Interviewer: The target is a Halobacterial output domain-containing protein from Halopiger.

Target sequence: MEYEIDTDESASIAVVRALAAYTEARPEELDPLYNVIDPEALANLIDESKVAVRVEFEYCGYDVAIDAEKVYVDENVE

Starting nanobody, numbered sequentially like the target: QVQLQESGGGLVQAGESLRLSCAASGGTDSIKMMGWFRQAPGKEREFVASITRSGIILYAMDFVKGRFTISRDNSKNTLYLQMNSLKPEDTAVYYCAAGDAPSLFARASSIDYWGQGTQVTVSS

Here is the predicted structure of the unmutated complex.
């Protein structure tokens, strides 16, 4: 599943929204993103103009990847 | 004090693969993340990839993920960088890096420990 990040949407908010859409849950039903990755650090890293990066981590039992344009959510293979 | 030793560099042809290793010793329980940077002649040291103790992985630029894979063997305190489909522009000295703060970083200024570097040369 791919979620396109809006130009004025922070990366940390985009991750939560992508997971909520993929799982058909409300955002408040998800484990807080803070428990797995610092949301402010993630947003600052993705939004910085000097280095384009891709970040990969596990969230809510799913494999999550994010870059400046998209969030990717896939089933955790174990 | 933490010591980092790289190995696996060399001269290869474009399209070939190399696997870099970095062995960590001395006080390694304090290390929260490890990673790779590279420095081409006349350029600044640049971020390649990193992995935290908790398993968060960062790759510089999306294309690195498709060709480079970072991994860690906790039983040997060893970090790896698998580099596939190598291109001449990948030619650089590759440095192992480690930090004792659990932070997301892609900047050399955030690194606490450096290895001596291993040369990778990719000819066309």
């Amino acid at each position: 599943m791919e979620y396109e990040i809006d130009t004025d949407e922070s990366a940390s908010i985009a991750v939560v929204r992508a997971l909520a859409a993929y799982t058909e849950a409300r955002p408040e039903e998800l484990d807080p993103l803070y428990n797995v990755i610092d949301p402010e650090a993630l947003a600052n890293l993705i939004d910085e103009s000097k280095v384009a990066v891709r970040v990969e981590f596990e969230y809510c039992g799913y494999d999550v990847a994010i870059d400046a344009e998209k969030v990717y959510v896939d089933e955790n293979v174990e | 004090q933490v010591q980092l030793q790289e190995s696996g560099g060399g001269l290869v042809q474009a399209g070939e693969s190399l696997r870099l290793s970095c062995a960590a010793s001395g006080g390694t329980d304090s290390i929260k993340m490890m990673g790779w940077f590279r420095q081409a002649p006349g350029k600044e040291r640049e971020f390649v990839a990193s992995i935290t103790r908790s398993g968060i992985i960062l790759y510089a630029m999306d294309f690195v993920k498709g060709r480079f894979t970072i991994s860690r063997d906790n039983s040997k305190n060893t970090l790896y960088l698998q580099m596939n489909s190598l291109k001449p522009e990948d030619t650089a000295v590759y440095y192992c890096a480690a930090g004792d703060a659990p932070s997301l970083f892609a900047r050399a200024s955030s690194i606490d420990y450096w290895g001596q570097g291993t040369q990778v040369t990719v000819s066309s």

Designer: Every structure and change in binding here is computed from modelled interfaces, not measured.

Interviewer: The first trial is L58->I in the binder's CDR2, where leucine packs against the target's L45 and V55. What happens?

Designer: It scores above the start and becomes the running best. Isoleucine keeps both contacts and adds the target's V53. Branching closer to the backbone probably fits this hydrophobic patch between helix and strand more snugly.

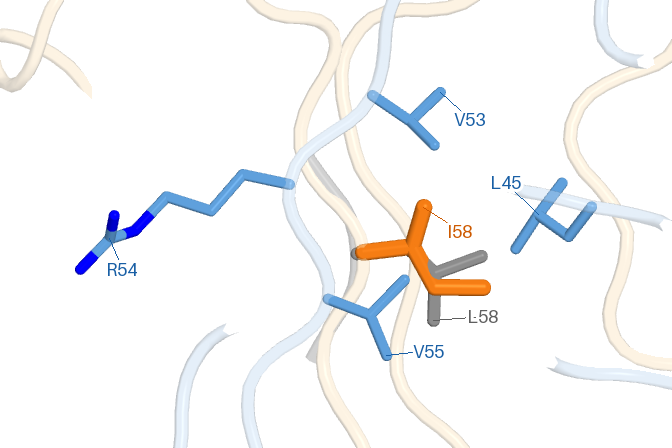
L58->I beside the target's L45, V53 and V55, with the old side chain gray, the new one orange and target residues blue. Dashes in these pictures mark polar contacts in a single prediction; the text goes by what most predictions agree on, which may be fewer bonds.

Interviewer: Next come I56->L, Y59->Q and L104->R. On the target, I56 touches I37 and F57, Y59 pairs backbones with R54 and rests on E56, and CDR3's L104 covers I37, A41, L42 and L45.

Designer: Together they rank far lower than the running best. L56 adds the target's V55, and Q59 keeps the backbone bond, packs on R54 and hydrogen-bonds to E56. R104 has no steady contact, though the binder's S103 now meets the target's A41. A charge may suit that hydrophobic patch poorly, but any of the edits could be responsible.

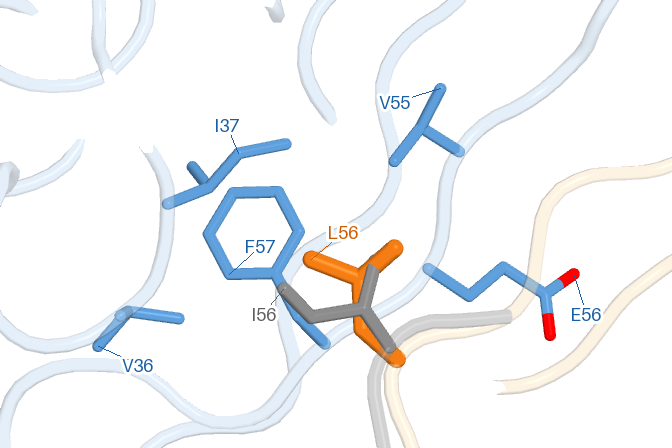
I56->L near the target's I37, V55 and F57.

Interviewer: What about I56->T, I57->L, I58->T and Y59->F? This stretch packs against the target's hydrophobic residues, with I57 and Y59 bonding to the backbone of its E56 and R54.

Designer: The set is predicted to destabilize the complex greatly, and no reliable binding pose emerges. The threonines put smaller, more polar side chains on hydrophobic surface, a plausible cause that these combined edits cannot establish.

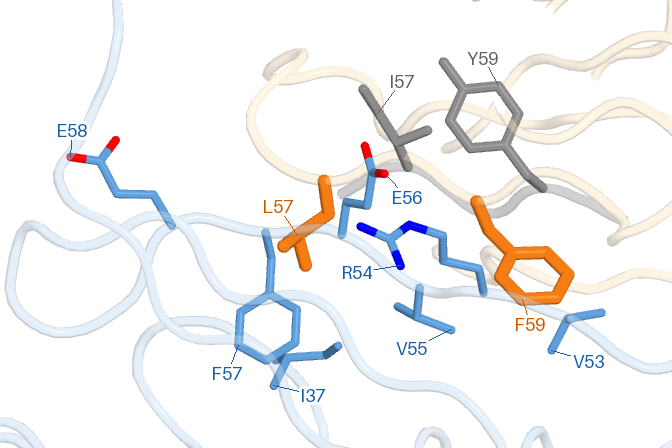
Y59->F and I57->L overlaid on the earlier pose, along the target's V53 to E58.

Interviewer: Now I56->V, I58->S, Y59->P and L104->M, changing the three hydrophobic packing residues and the tyrosine paired with the target's R54.

Designer: This scores far below the running best, and the model cannot place the binder with confidence. Serine offers little hydrophobic surface, and proline lacks the amide hydrogen used in strand pairing. Either could contribute.

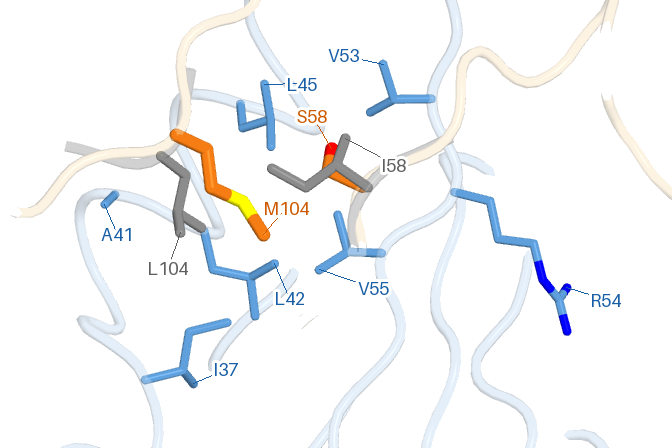
L104->M and I58->S overlaid on the earlier pose, near the target's I37, L45 and V55.

Interviewer: And I57->K alone? The isoleucine makes a backbone hydrogen bond with the target's E56.

Designer: It is predicted to be neutral, so I57 stays. Lysine keeps that bond and forms no salt bridge with the glutamate. A contact made through the main chain probably leaves some freedom in the side chain.

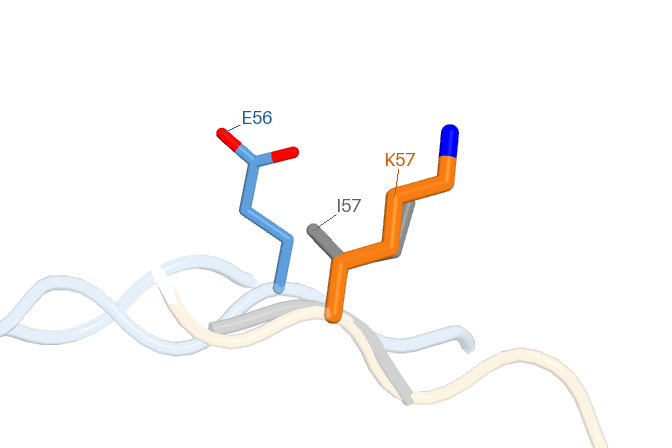
I57->K beside the target's E56.

Interviewer: How does S110->D fare? This CDR3 serine has no steady contact with the target.

Designer: It ranks about level with the running best and is not kept. Aspartate makes no lasting contact either, so the added charge seems to have nothing to act on.

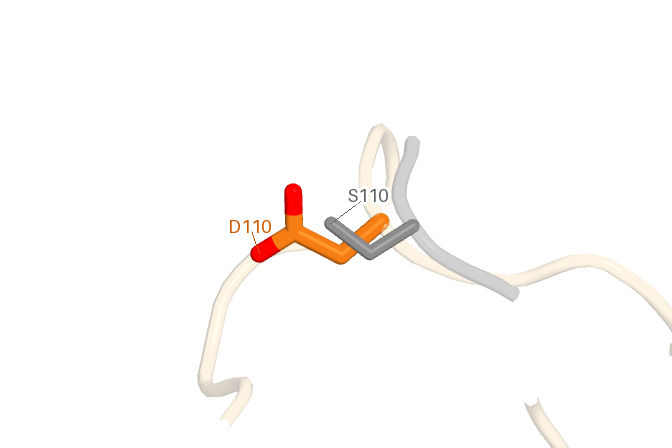
S110->D, with no target residue near enough to draw.

Interviewer: The next trial combines M33->A in CDR1 with S54->G and I57->K in CDR2. Of these, only I57 holds the target, through the backbone of E56.

Designer: The score is essentially unchanged, and the running best stands. A33 and G54 remain out of contact, and K57 keeps the backbone bond. The binder's L104 loses the target's I37, apparently at little cost.

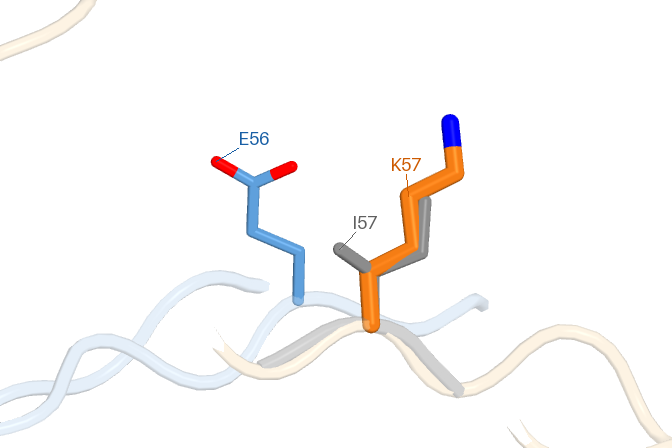
I57->K and the target's E56.

Interviewer: Then G55->M, I57->F, Y59->E and A106->S. The binder's G55 grazes the target's E56, I57 bonds to its backbone, and Y59 packs on it while pairing with R54. A106 brushes the target's L45 and V53.

Designer: That combination is predicted to be strongly deleterious. Both backbone bonds survive, M55 only skims the target, and S106 gains a hydrogen bond to the target's S49. But E59, while packing on R54, sits close to the target's E56, and I58 loses the target's V53. Charge repulsion and poorer packing are likely contributors, though neither is isolated.

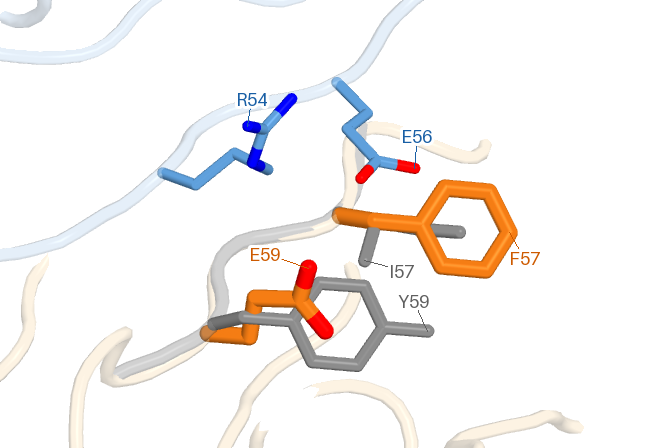
Y59->E and I57->F beside the target's R54 and E56.

Interviewer: What of I56->D, I57->P and L104->M? On the target, I56 lies against I37 and F57, I57 pairs with E56, and L104 covers I37 and the nearby helix.

Designer: The variant ranks far lower, with no trustworthy pose to inspect. Aspartate would bring charge to a hydrophobic spot, and proline could disrupt the backbone pairing. I cannot separate those effects from the methionine's.

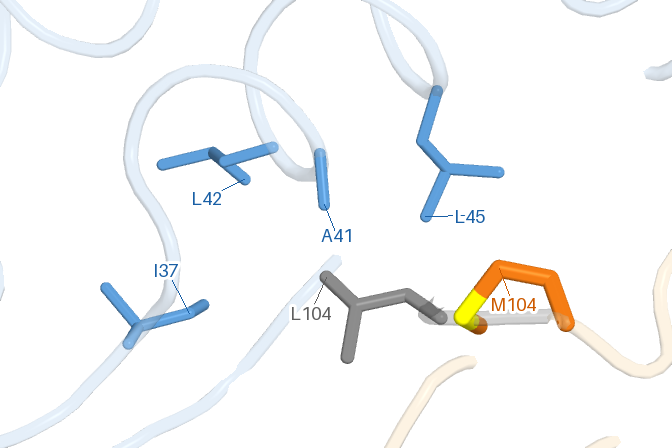
L104->M overlaid on the earlier pose, near the target's I37, A41, L42 and L45.

Interviewer: Back in CDR1, what does D29->S do? The aspartate has no stable contact with the target.

Designer: The prediction is neutral, and the edit is left behind. Serine is also out of contact, so losing this charge probably matters little to the interface.

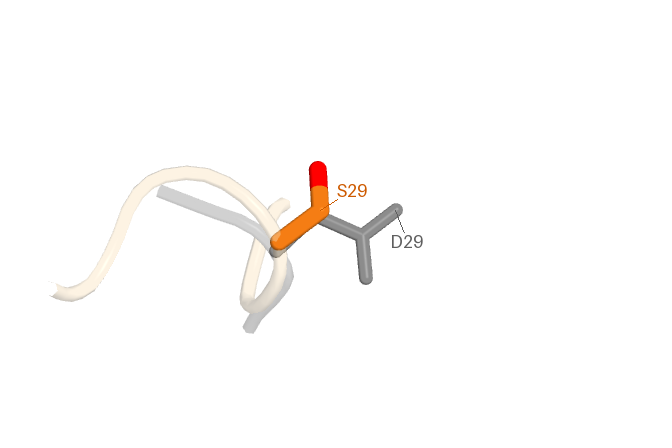
D29->S, with no target residue close enough to show.

Interviewer: Now I57->F, I58->V and L104->G. On the target, I57 pairs with E56, I58 packs on L45, V53 and V55, and L104 on I37, A41, L42 and L45.

Designer: It scores about the same as the running best, which stays. F57 keeps the backbone bond, and V58 holds the target's V53 and V55 but not L45. G104 has no steady contact, and I56 loses the target's F57. The contacts don't explain why so much lost packing costs so little. It does suggest that L104 is dispensable here, so lost contacts alone may not explain the result with R104.

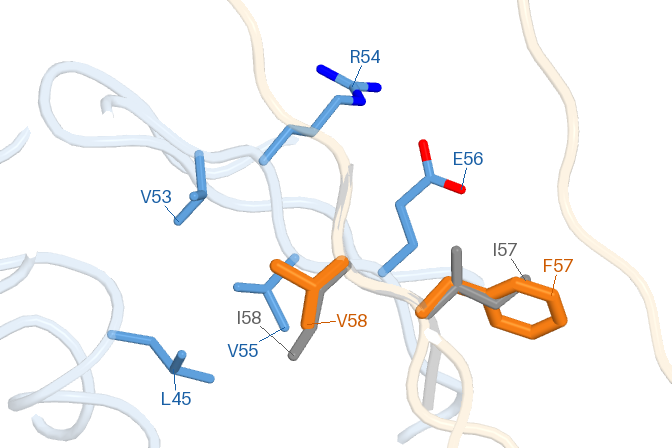
I58->V and I57->F near the target's L45, V53, V55 and E56.

Interviewer: Consider G55->A, I57->Y and I58->P. G55 lightly touches the target's E56, I57 bonds to that residue's backbone, and I58 fills the patch beside it.

Designer: These are predicted to destabilize the complex severely, leaving the pose uncertain. Proline between the two backbone-bonding positions could distort the strand, although the other edits may share the blame.

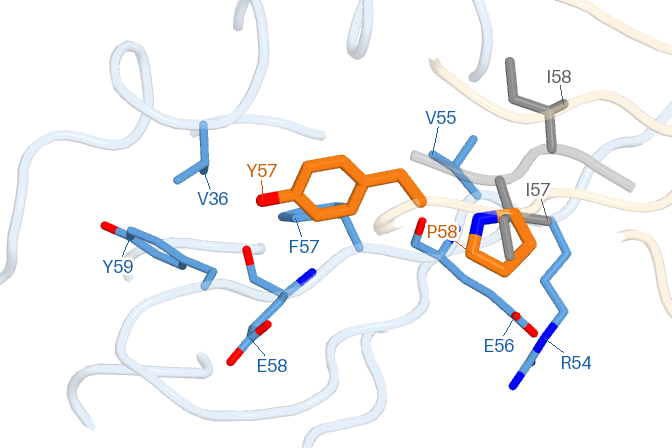
I57->Y and I58->P overlaid on the earlier pose, along the target's R54 to Y59.

Interviewer: Next are I57->K, A106->V, S110->D and I111->Y. I57 has its backbone bond to the target's E56, A106 just reaches the target's L45 and V53, and the other two have no steady contact.

Designer: The set is predicted to be beneficial, and all four edits enter the running best. V106 now packs on the target's L45, K57 keeps the backbone bond, and D110 and Y111 stay out of contact. The larger hydrophobic side chain at 106 is a plausible reason, since K57 and D110 were each neutral alone. An indirect effect of Y111, or of the combination, remains possible.

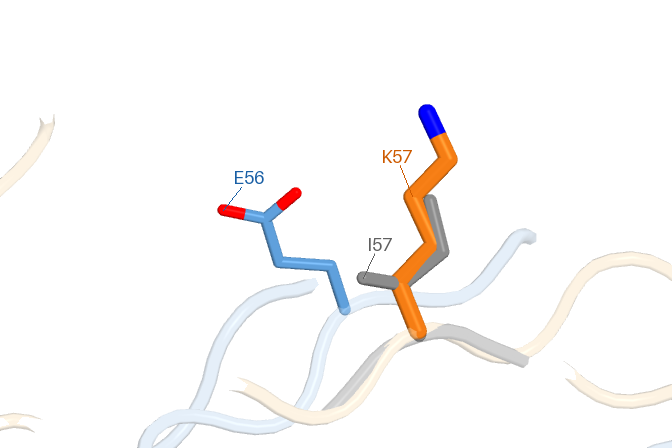
I57->K next to the target's E56.

Interviewer: And D100->L, at a CDR3 position that makes no lasting contact with the target?

Designer: The ranking barely moves, so D100 stays. Leucine finds no steady partner either, and extra hydrophobic surface presumably offers little without something to pack against.

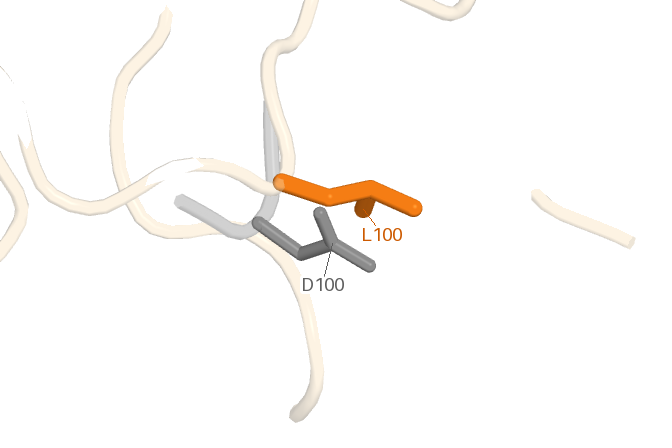
D100->L, with no target residue within drawing range.

Interviewer: Also in CDR3, take S103->L, F105->T and R107->A. S103 grazes the target's A41, while F105 and R107 make no steady contact.

Designer: This ranks higher and becomes the running best. L103 and A107 have no steady contact, T105 only brushes the target's L45, and both L104 and V106 stop packing on it. These contacts don't account for the gain. The loop may settle into a more favorable shape, but that is a guess.

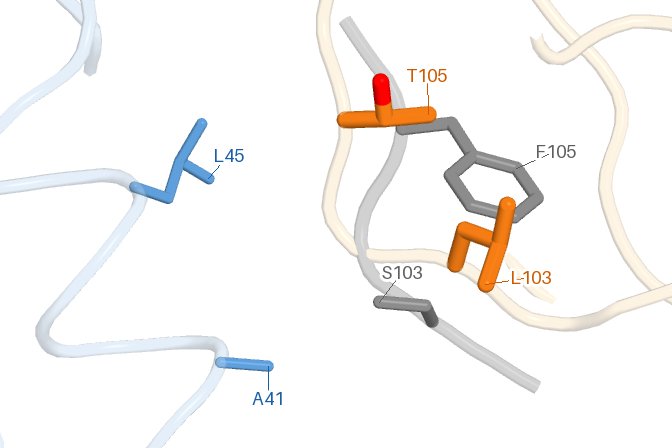
S103->L and F105->T near the target's A41 and L45.

Interviewer: What about K57->R, I58->L, L104->M and T105->V? On the target, K57 pairs with E56, I58 packs on L45, V53 and V55, L104 on I37, A41 and L42, and T105 skims L45.

Designer: It scores below the running best and is not kept. R57 adds packing and a salt bridge with the target's E56, and M104 extends to its L45 and V55. However, L58 loses the target's V53, and V105 loses its light contact. Undoing the first trial's edit is a reasonable suspect, and the added contacts do not rescue the set.

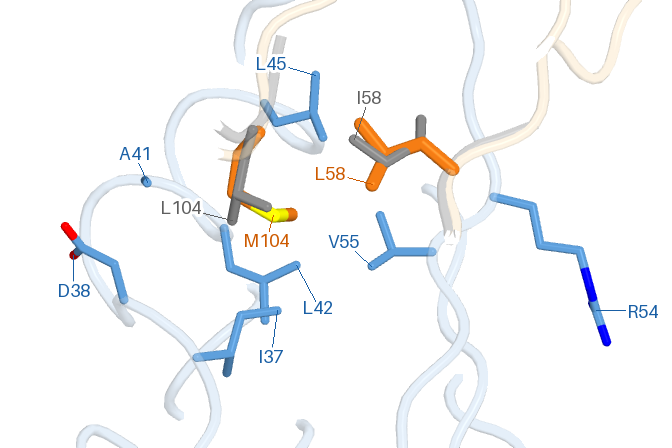
L104->M and I58->L near the target's I37, A41, L42, L45 and V55.

Interviewer: Which design is the overall best?

Designer: The one carrying I57->K, L58->I, S103->L, F105->T, A106->V, R107->A, S110->D and I111->Y. It ranks far higher than the start, with a confidently predicted interface.

Final sequence: QVQLQESGGGLVQAGESLRLSCAASGGTDSIKMMGWFRQAPGKEREFVASITRSGIKIYAMDFVKGRFTISRDNSKNTLYLQMNSLKPEDTAVYYCAAGDAPLLTVAASDYDYWGQGTQVTVSS

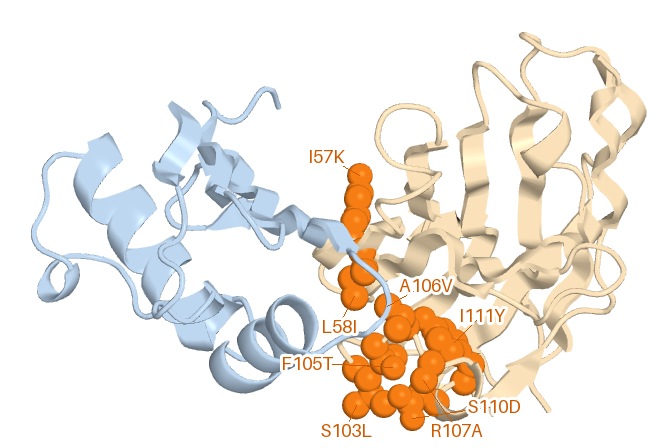
The final complex, with the target pale blue, the binder pale orange and side chains that differ from the start as orange spheres.

Interviewer: So what does this target want from a binder?

Designer: The predictions favor backbone pairing along its strand, from binder positions 57, 59 and 61 to the target's E56, R54 and A52. Position 57 tolerates isoleucine, lysine or phenylalanine. The unedited M61 also packs on the target's A52, V53, R54 and D67.

Beside that pairing, they favor hydrophobic side chains. The clearest case is isoleucine over leucine at 58, against the target's L45, V53 and V55. I56 on the target's I37 and Y59 on its E56 look worth keeping, since every variant changing either scores far lower, though always with other edits present. In CDR3, L104 covers the target's I37, A41 and L42 but seems less essential, and V106 ends up against its V51.

The combined edits suggest avoiding proline at 57 to 59, polar or charged residues at 56 and 58, and a negative charge at 59 beside the target's E56. Single edits away from the interface change little, and extra contacts alone do not ensure stronger predicted binding.